Side-chain swaps in a minibinder against an SCP domain protein

The target, an SCP domain-containing protein from an Oscillospiraceae bacterium: MVKGWDTNNDGTYYFDQVYGTMAKGIVTIDGNLYLFDVDTGVMQASITTSEEAMADRVIELVNQERTSRGLQPLVKDDRLMVAAAARAKELSQRYSHTRPNGSECFTILWHLGIDYGYAGENIAMGQRTPEIVMNDWMNSSGHRANILNENYDCIGVGYTMVDGHPYWVQLFTGDFDL

The starting binder, 63 residues long: MYIDKFSEKRYEDDDGTVTITIRYFRRDDGTLVALTSQEERRNGIRLLSSSYRPVPLEEALAL

Backbone model:
């Protein structure tokens, strides 16, 4: 019976330490957040503690901007966190709202089963701190409009460093039913 | 499956450009939606934003 991490030609898997059950969906392992394919169990995304700390600081700054203006804070959503982390890594291949596979950025939400009426994405590359990237976003009309949008309820943020280059993603969703 | 209508506006000044594009399409549930993208190129900085929203009636009538 396999327990713990297992990597082969098909991908990376995790089997729980108690029963050896294959991890599927969103799972926290040793403080890190992972997405495993719900059918195959192959790892699709990961967020280290340090990457999540950077992302969490961005969320804090977003909510400071919103609450100082009388807006409701956005709720951190684990599925959006995983989606944004995956998007951040994709940006190193293609810096665009178009994903490397040619689909538009919001298709990642459909894959994760996230239902939404409103959605938004802000992306940036090169800013080295949450404070710098938030300042640049707030000084850009389209990006600030996403951050301050009253129709959004939930947020996820991705941060990654690839070959010394930082990439940042904010993903927002809002429900039709409101 | 849906309406694919395209609108593009470009704004340019001494400091750079802003390009805004809007694409309209229909979801499987019949909802008309707009995907708006904005690219700002200014002083060596490239910032990209996108939004997805239902299309209000006034805007839909203008299509």
């Amino acid at each position: 019976m396999v327990k713990g991490w297992d990597t082969n030609n098909d991908g990376t898997y995790y089997f729980d330490q108690v029963y050896g059950t294959m991890a599927k969906g969103i799972v926290t392992i040793d403080g890190n957040l992972y997405l495993f394919d719900v059918d195959t169990g192959v790892m699709q995304a990961s967020i280290t503690t340090s990457e999540e700390a950077m992302a969490d600081r961005v969320i804090e700054l977003v909510n400071q901007e919103r609450t100082s203006r009388g807006l409701q804070p956005l709720v951190k959503d684990d599925r959006l966190m995983v989606a944004a982390a995956a998007r951040a890594k994709e940006l190193s291949q293609r810096y665009s709202h178009t994903r490397p596979n040619g689909s538009e950025c919001f298709t990642i939400l459909w894959h994760l089963g996230i239902d939404y009426g409103y959605a938004g994405e802000n992306i940036a590359m090169g800013q080295r701190t949450p404070e710098i990237v938030m300042n640049d976003w707030m000084n850009s009309s389209g990006h600030r409009a996403n951050i301050l949008n009253e129709n959004y309820d939930c947020i996820g943020v991705g941060y990654t460093m690839v070959d010394g280059h930082p990439y940042w993603v904010q993903l927002f969703t809002g429900d039709f039913d409101l | 499956m849906y309406i694919d209508k395209f609108s593009e506006k470009r704004y340019e000044d001494d400091d750079g450009t802003v390009t805004i594009t809007i694409r309209y399409f229909r979801r499987d549930d019949g909802t008309l939606v707009a995907l708006t993208s904005q690219e700002e190129r200014r002083n060596g900085i490239r910032l990209l934003s996108s939004s997805y929203r239902p299309v209000p009636l006034e805007e839909a009538l203008a299509l």

The site centers on a target strand running from Gly117 to Ile123, flanked by Tyr95, His97, Phe106 and a stretch from Asp136 to Asn146. The binder's fourth strand pairs with it, joining the backbones of binder Leu48, Ser50 and Tyr52 to target Ile123, Glu121 and Ala119, respectively. Throughout, residues numbered up to 63 are the binder's and higher numbers are the target's. Each step alters the parent, meaning the best design so far, and is compared with it. All structures and outcomes are computed rather than measured, so real binding may differ.

Step 1 combines Q38E and L48A. Gln38, on the third strand, hydrogen-bonds to Ser141, while Leu48 lies against Tyr95, His97 and Ile123. The variant ranks about level, and the parent stays. Glu38 bonds to the Gly142 backbone instead, and Ala48 loses Tyr95 but keeps the Ile123 pairing, which may matter more than side-chain size.

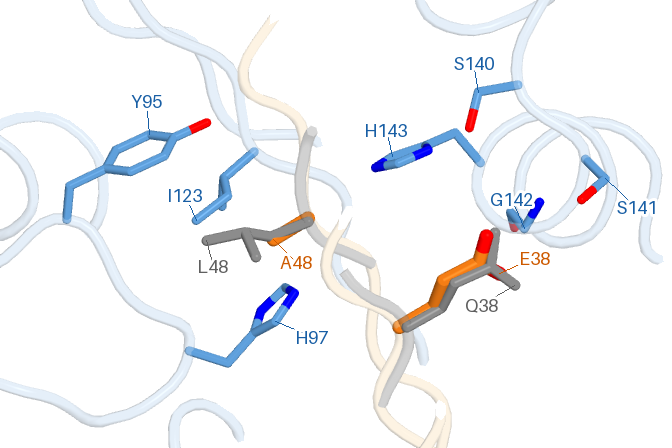
L48A and Q38E near target Tyr95, His97, Ile123, Ser141 and Gly142, with old side chains gray, new ones orange and target residues blue. Throughout, dashed lines are the polar contacts of just the one model drawn; only those that persist from model to model count as bonds in the text.

Step 2 makes L47E and Y52P. Leu47 touches Ala124, Asp136 and His143, and Tyr52 contacts Phe106, Tyr116, Gly117 and Ala119. The pair is expected to hurt and is dropped. The model cannot place this variant reliably. Proline lacks the amide hydrogen used in strand pairing, and glutamate could repel Asp136, so either may be responsible.

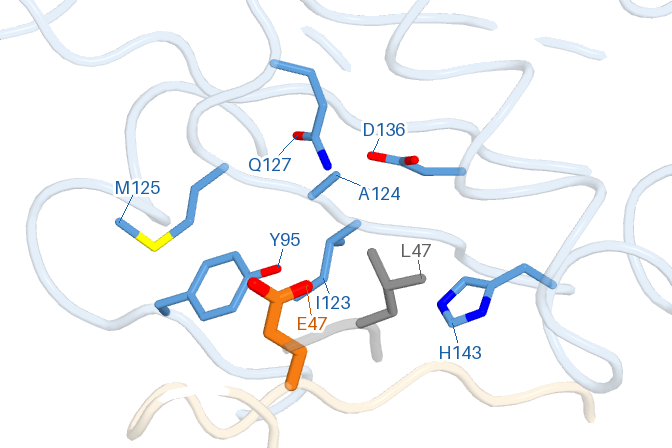
L47E, overlaid on the parent's pose, near target Ala124, Asp136 and His143.

Step 3 tries S50A and Y52W. Ser50 sits against His97 and Phe106, with Tyr52 also on Phe106. No real change is predicted, and the parent is retained. Ala50 reproduces the serine's contacts and Trp52 keeps most of the tyrosine's, suggesting that the serine hydroxyl is dispensable and another aromatic ring fits at 52.

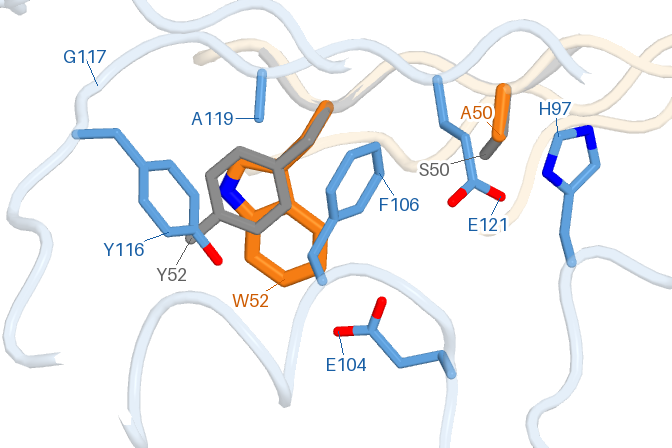
S50A and Y52W beside target His97, Phe106, Tyr116 and Ala119.

Step 4 pairs S50A with L35I, on the third strand, where Leu35 touches Phe106. This design comes out ahead in the prediction and becomes the parent. Ile35 reaches Glu104 as well as Phe106, while the contacts at 50 are unchanged. Isoleucine's branched side chain suits a strand and may pack more snugly, though neither swap is tested alone.

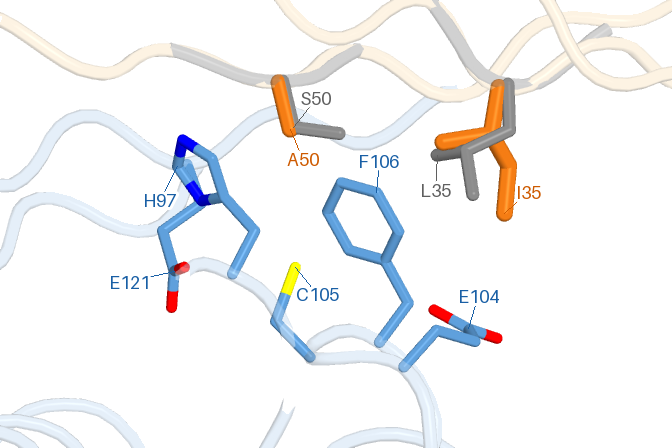
S50A and L35I with target His97, Glu104 and Phe106.

Step 5, I35P, replaces the isoleucine resting on Glu104 and Phe106. The variant is predicted to bind far worse and is discarded. Its placement on the target becomes uncertain, probably because proline disrupts the third strand as well as removing packing.

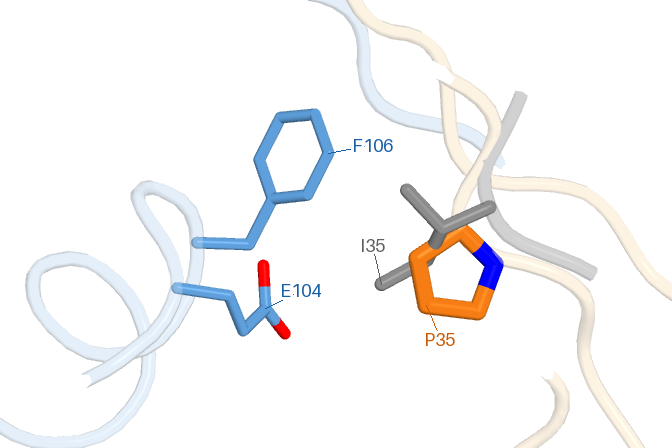
I35P next to target Glu104 and Phe106.

Step 6 introduces L48W and Y52W, replacing the leucine on Tyr95, His97 and Ile123 and the tyrosine on Phe106 and Tyr116. The result ranks lower and is set aside. No dependable binding mode emerges. Since Trp52 is tolerated in step 3, crowding by Trp48 is the likelier cause.

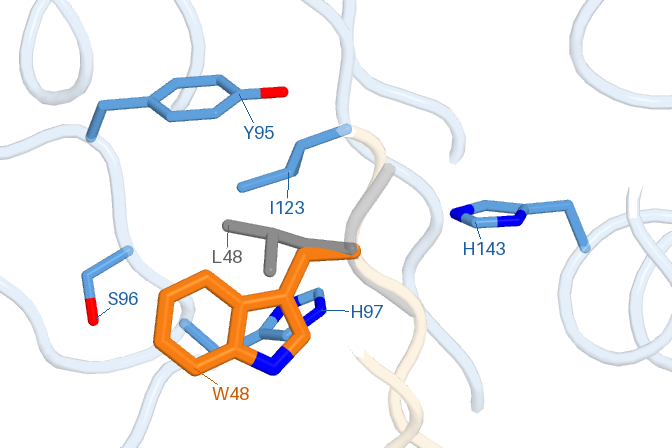
L48W among target Tyr95, His97, Ile123 and His143.

Step 7 is S51I, at a fourth-strand serine that only grazes Phe106, Ala119, Gly120, Asn146 and Tyr152. The swap is computed to be about neutral, so the parent stands. Ile51 settles against Asn146 and binder Glu40 gains packing with Ser140, apparently to little effect.

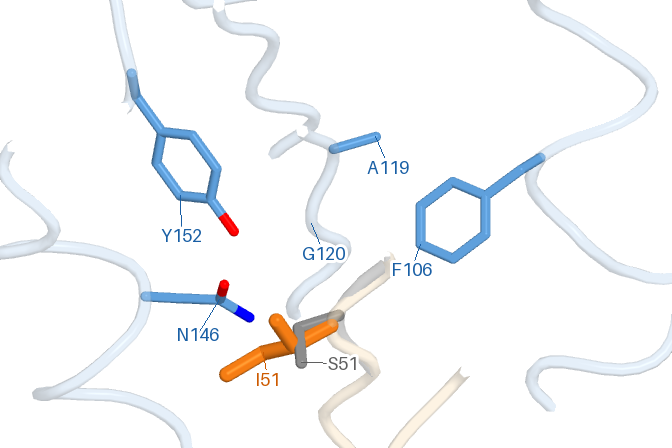
S51I near target Ala119, Gly120, Asn146 and Tyr152.

Step 8 joins S49L and P54A. Ser49 touches His143 and bonds to His97 through its backbone, while Pro54 rests on Tyr118 and Phe176. The variant comes out behind in the prediction and is not kept. Leu49 adds contact with Gly142, but Ala54 hardly reaches Phe176, binder Arg53 leaves Tyr118, and Leu48 loses a bond to His97. Reduced cover of the two aromatic rings may outweigh the gains.

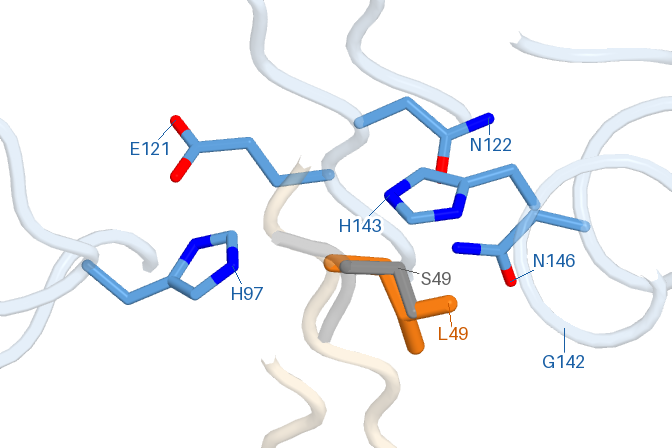
S49L near target His97, Gly142 and His143.

Step 9 makes R27E and S49D. Arg27, on the second strand, skims Tyr116 and Phe176, and Ser49 lies by His97 and His143. The combination is computed to be unfavorable and is dropped. The model finds no convincing arrangement for the complex. Burying a charge at 49, near Glu121, could be costly, but the charge reversal at 27 may contribute.

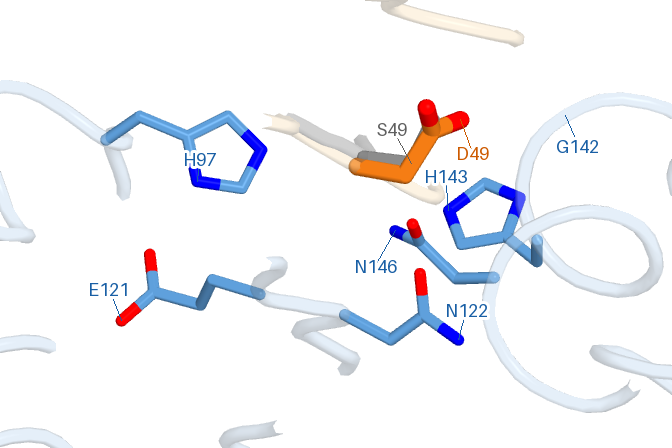
S49D near target His97, Glu121 and His143.

Step 10 tests R46M and S51W. Arg46 bonds to Tyr95 through its backbone, and Ser51 has only glancing contacts around Asn146. This variant ranks lower, leaving the parent in place. Met46 keeps the bond and adds packing on Tyr95, while Trp51 makes no firm contact despite its size. These contacts do not explain the decline.

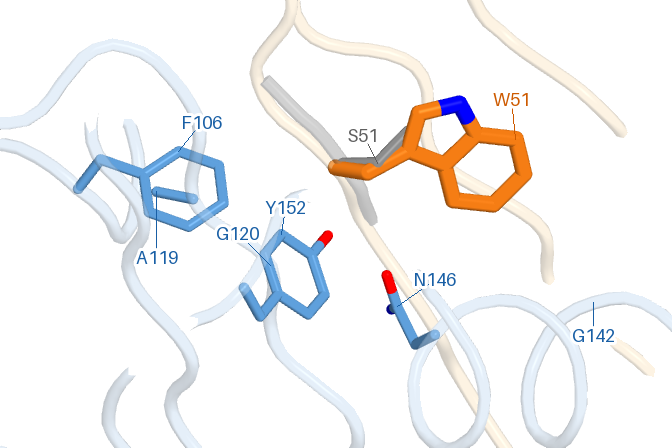
S51W near target Phe106, Gly142, Asn146 and Tyr152.

Step 11 applies R27L to the arginine at the fringe of Tyr116 and Phe176. The swap is expected to help and is carried forward. Leu27 has no lasting contact with the target, but binder Arg23 gains a salt bridge to Glu104. The benefit therefore seems indirect, perhaps a small shift in how the binder's sheet sits.

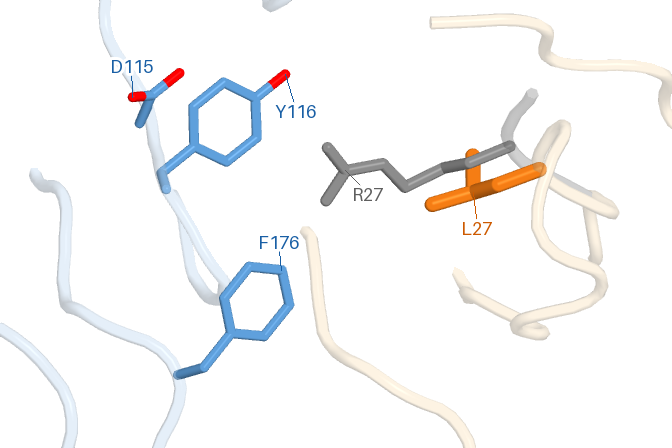
R27L near target Tyr116 and Phe176.

Step 12 combines Q38L and R53H, at the glutamine bonded to Ser141 and the arginine lying on Tyr118. The design is predicted to bind worse and is set aside. His53 still covers Tyr118, whereas Leu38 cannot form the hydrogen bond and only brushes Ser141 and Gly142. Losing that polar link is a plausible cause, though it is not isolated.

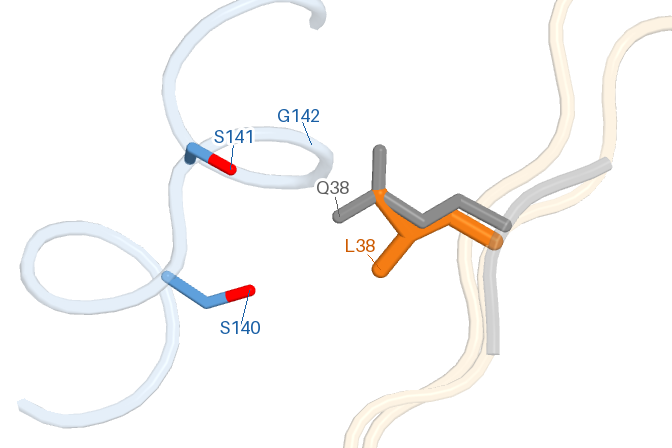
Q38L beside target Ser140, Ser141 and Gly142.

Step 13 makes S7G and L47Y. Ser7, on the first strand, has no stable target contact, and in this parent Leu47 only just reaches Ser140 and His143. The variant ranks higher and becomes the parent. Gly7 also stays clear of the target, while Tyr47 lies against both Ser140 and His143, although Leu48 loses its packing on His97. The ring likely fills this polar edge better, but a contribution from Gly7 cannot be excluded.

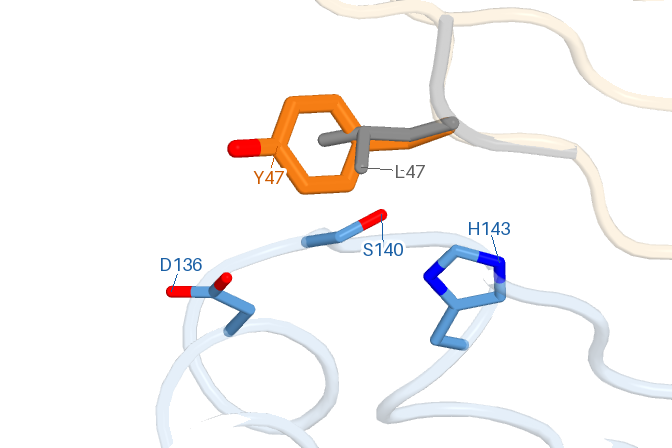
L47Y with target Asp136, Ser140 and His143.

Step 14 is L48F, at the leucine now nestled against Tyr95 and Ile123. It is expected to hurt and is not adopted. Phe48 keeps the backbone bonds and adds His97 packing, and binder Arg42 gains packing on Asn139. The contacts give no clear reason for the loss, though the ring may fit too tightly.

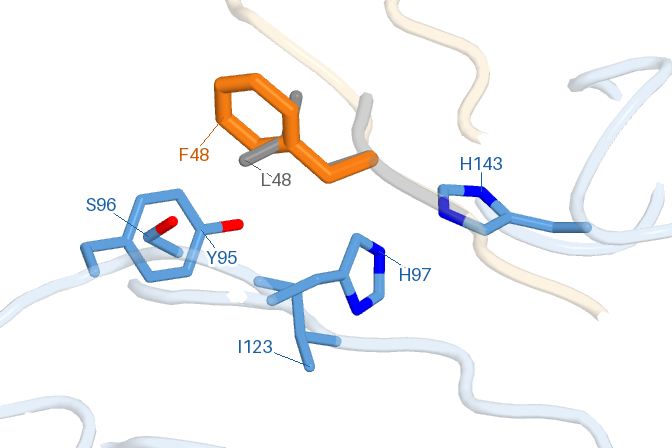
L48F among target Tyr95, His97 and Ile123.

Step 15, L48V, shortens the same side chain on Tyr95 and Ile123. The variant comes out behind in the prediction, so leucine stays. Val48 touches His97 but loses Tyr95, Ile123 and the backbone pairing, despite new target contacts from binder Gln38 and Glu40. Because the smaller alanine keeps that pairing in step 1, valine's branching near the backbone seems a likelier problem than its size.

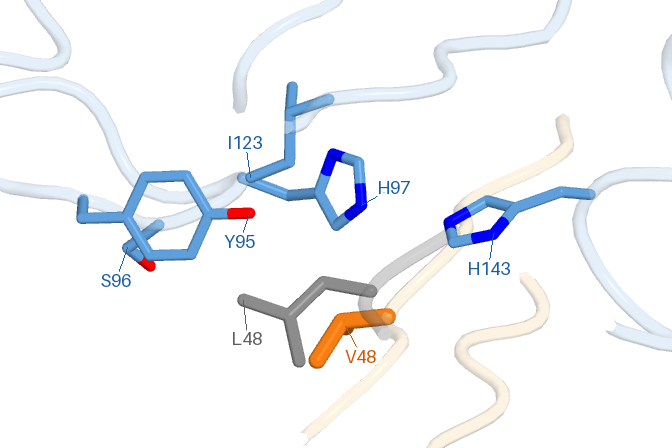
L48V among target Tyr95, His97 and Ile123.

Step 16 places S49P where the serine touches Gly142 and His143 and its backbone bonds to His97. The swap is computed to be strongly unfavorable and is discarded. Pro49 keeps the packing but not the bond, and the Leu48–Ile123 pairing and Gln38–Ser141 bond also disappear. Proline probably distorts the strand in the middle of the interface.

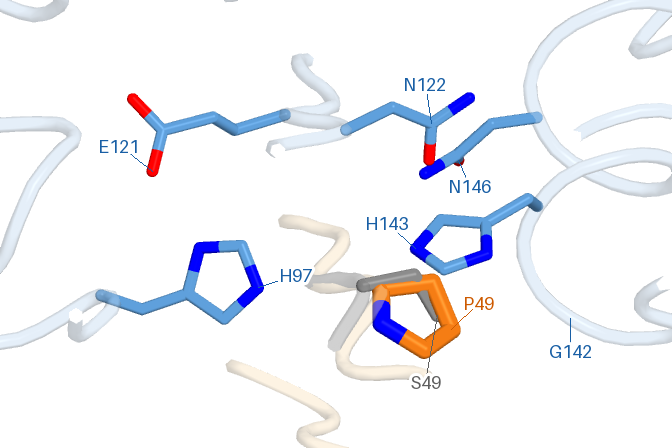
S49P near target His97, Gly142 and His143.

Step 17, E40F, replaces a third-strand glutamate that hydrogen-bonds to Ser140. The design ranks lower and the parent is kept. Phe40 finds no steady partner, and binder Arg42 loses its bond to the Asn139 backbone. This rim of the site appears to suit hydrogen bonding better than a nonpolar ring.

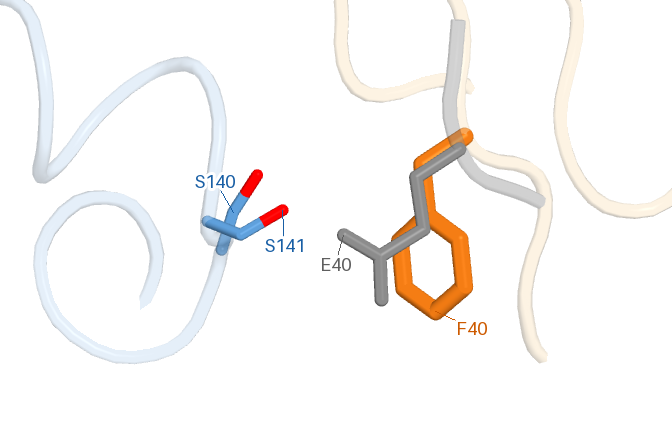
E40F beside target Ser140 and Ser141.

Step 18 combines Y47F and L48V, at the tyrosine on Ser140 and His143 and the leucine on Tyr95 and Ile123. The pair is predicted to bind worse and is dropped. Phe47 retains only His143, and Val48 touches His97 and Ile123 but again lacks the backbone pairing. Valine alone already ranks lower, so the value of the tyrosine hydroxyl remains unclear.

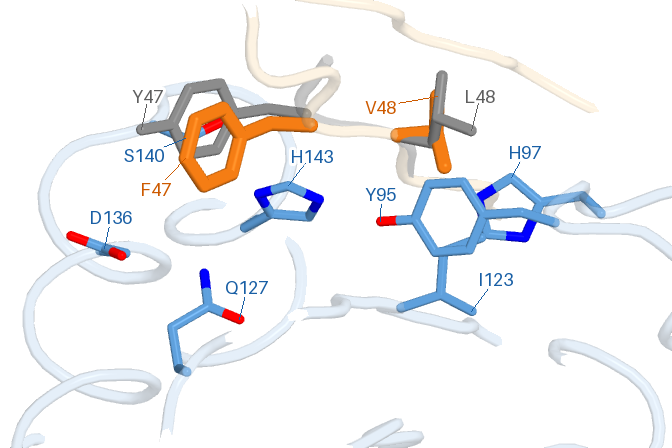
L48V and Y47F near target Tyr95, Ile123, Ser140 and His143.

The best design is that of step 13, carrying S7G, R27L, L35I, L47Y and S50A. It ranks far higher than the start, and its interface is confidently predicted, with binder Met1 and Tyr2 also resting on Trp110.

Its sequence: MYIDKFGEKRYEDDDGTVTITIRYFRLDDGTLVAITSQEERRNGIRYLSASYRPVPLEEALAL

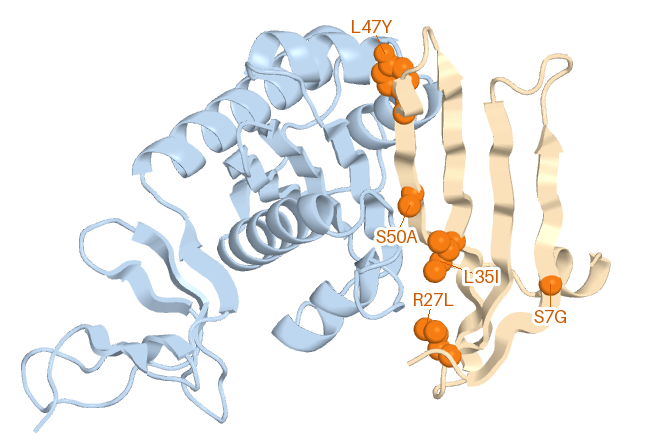
The final complex, with the target pale blue, the binder pale orange and side chains that differ from the start as orange spheres.

The predictions favor a binder that pairs an unbroken strand with the target through positions 48, 50 and 52. Along it they prefer tyrosine at 47 against Ser140 and His143, leucine at 48 against Tyr95 and Ile123, small uncharged residues at 49 and 50, an aromatic ring at 52, and proline at 54 over Tyr118 and Phe176, though several of these preferences rest on paired swaps. Around that strand they favor isoleucine at 35 on Phe106, hydrogen-bonding side chains at 38 and 40 facing Ser141 and Ser140, and leucine over arginine at 27, which accompanies a salt bridge from Arg23 to Glu104. They disfavor proline at 35, 49 and probably 52, valine or large rings at 48, and nonpolar replacements along the serine-lined rim, and more tentatively acidic residues at 47 and 49.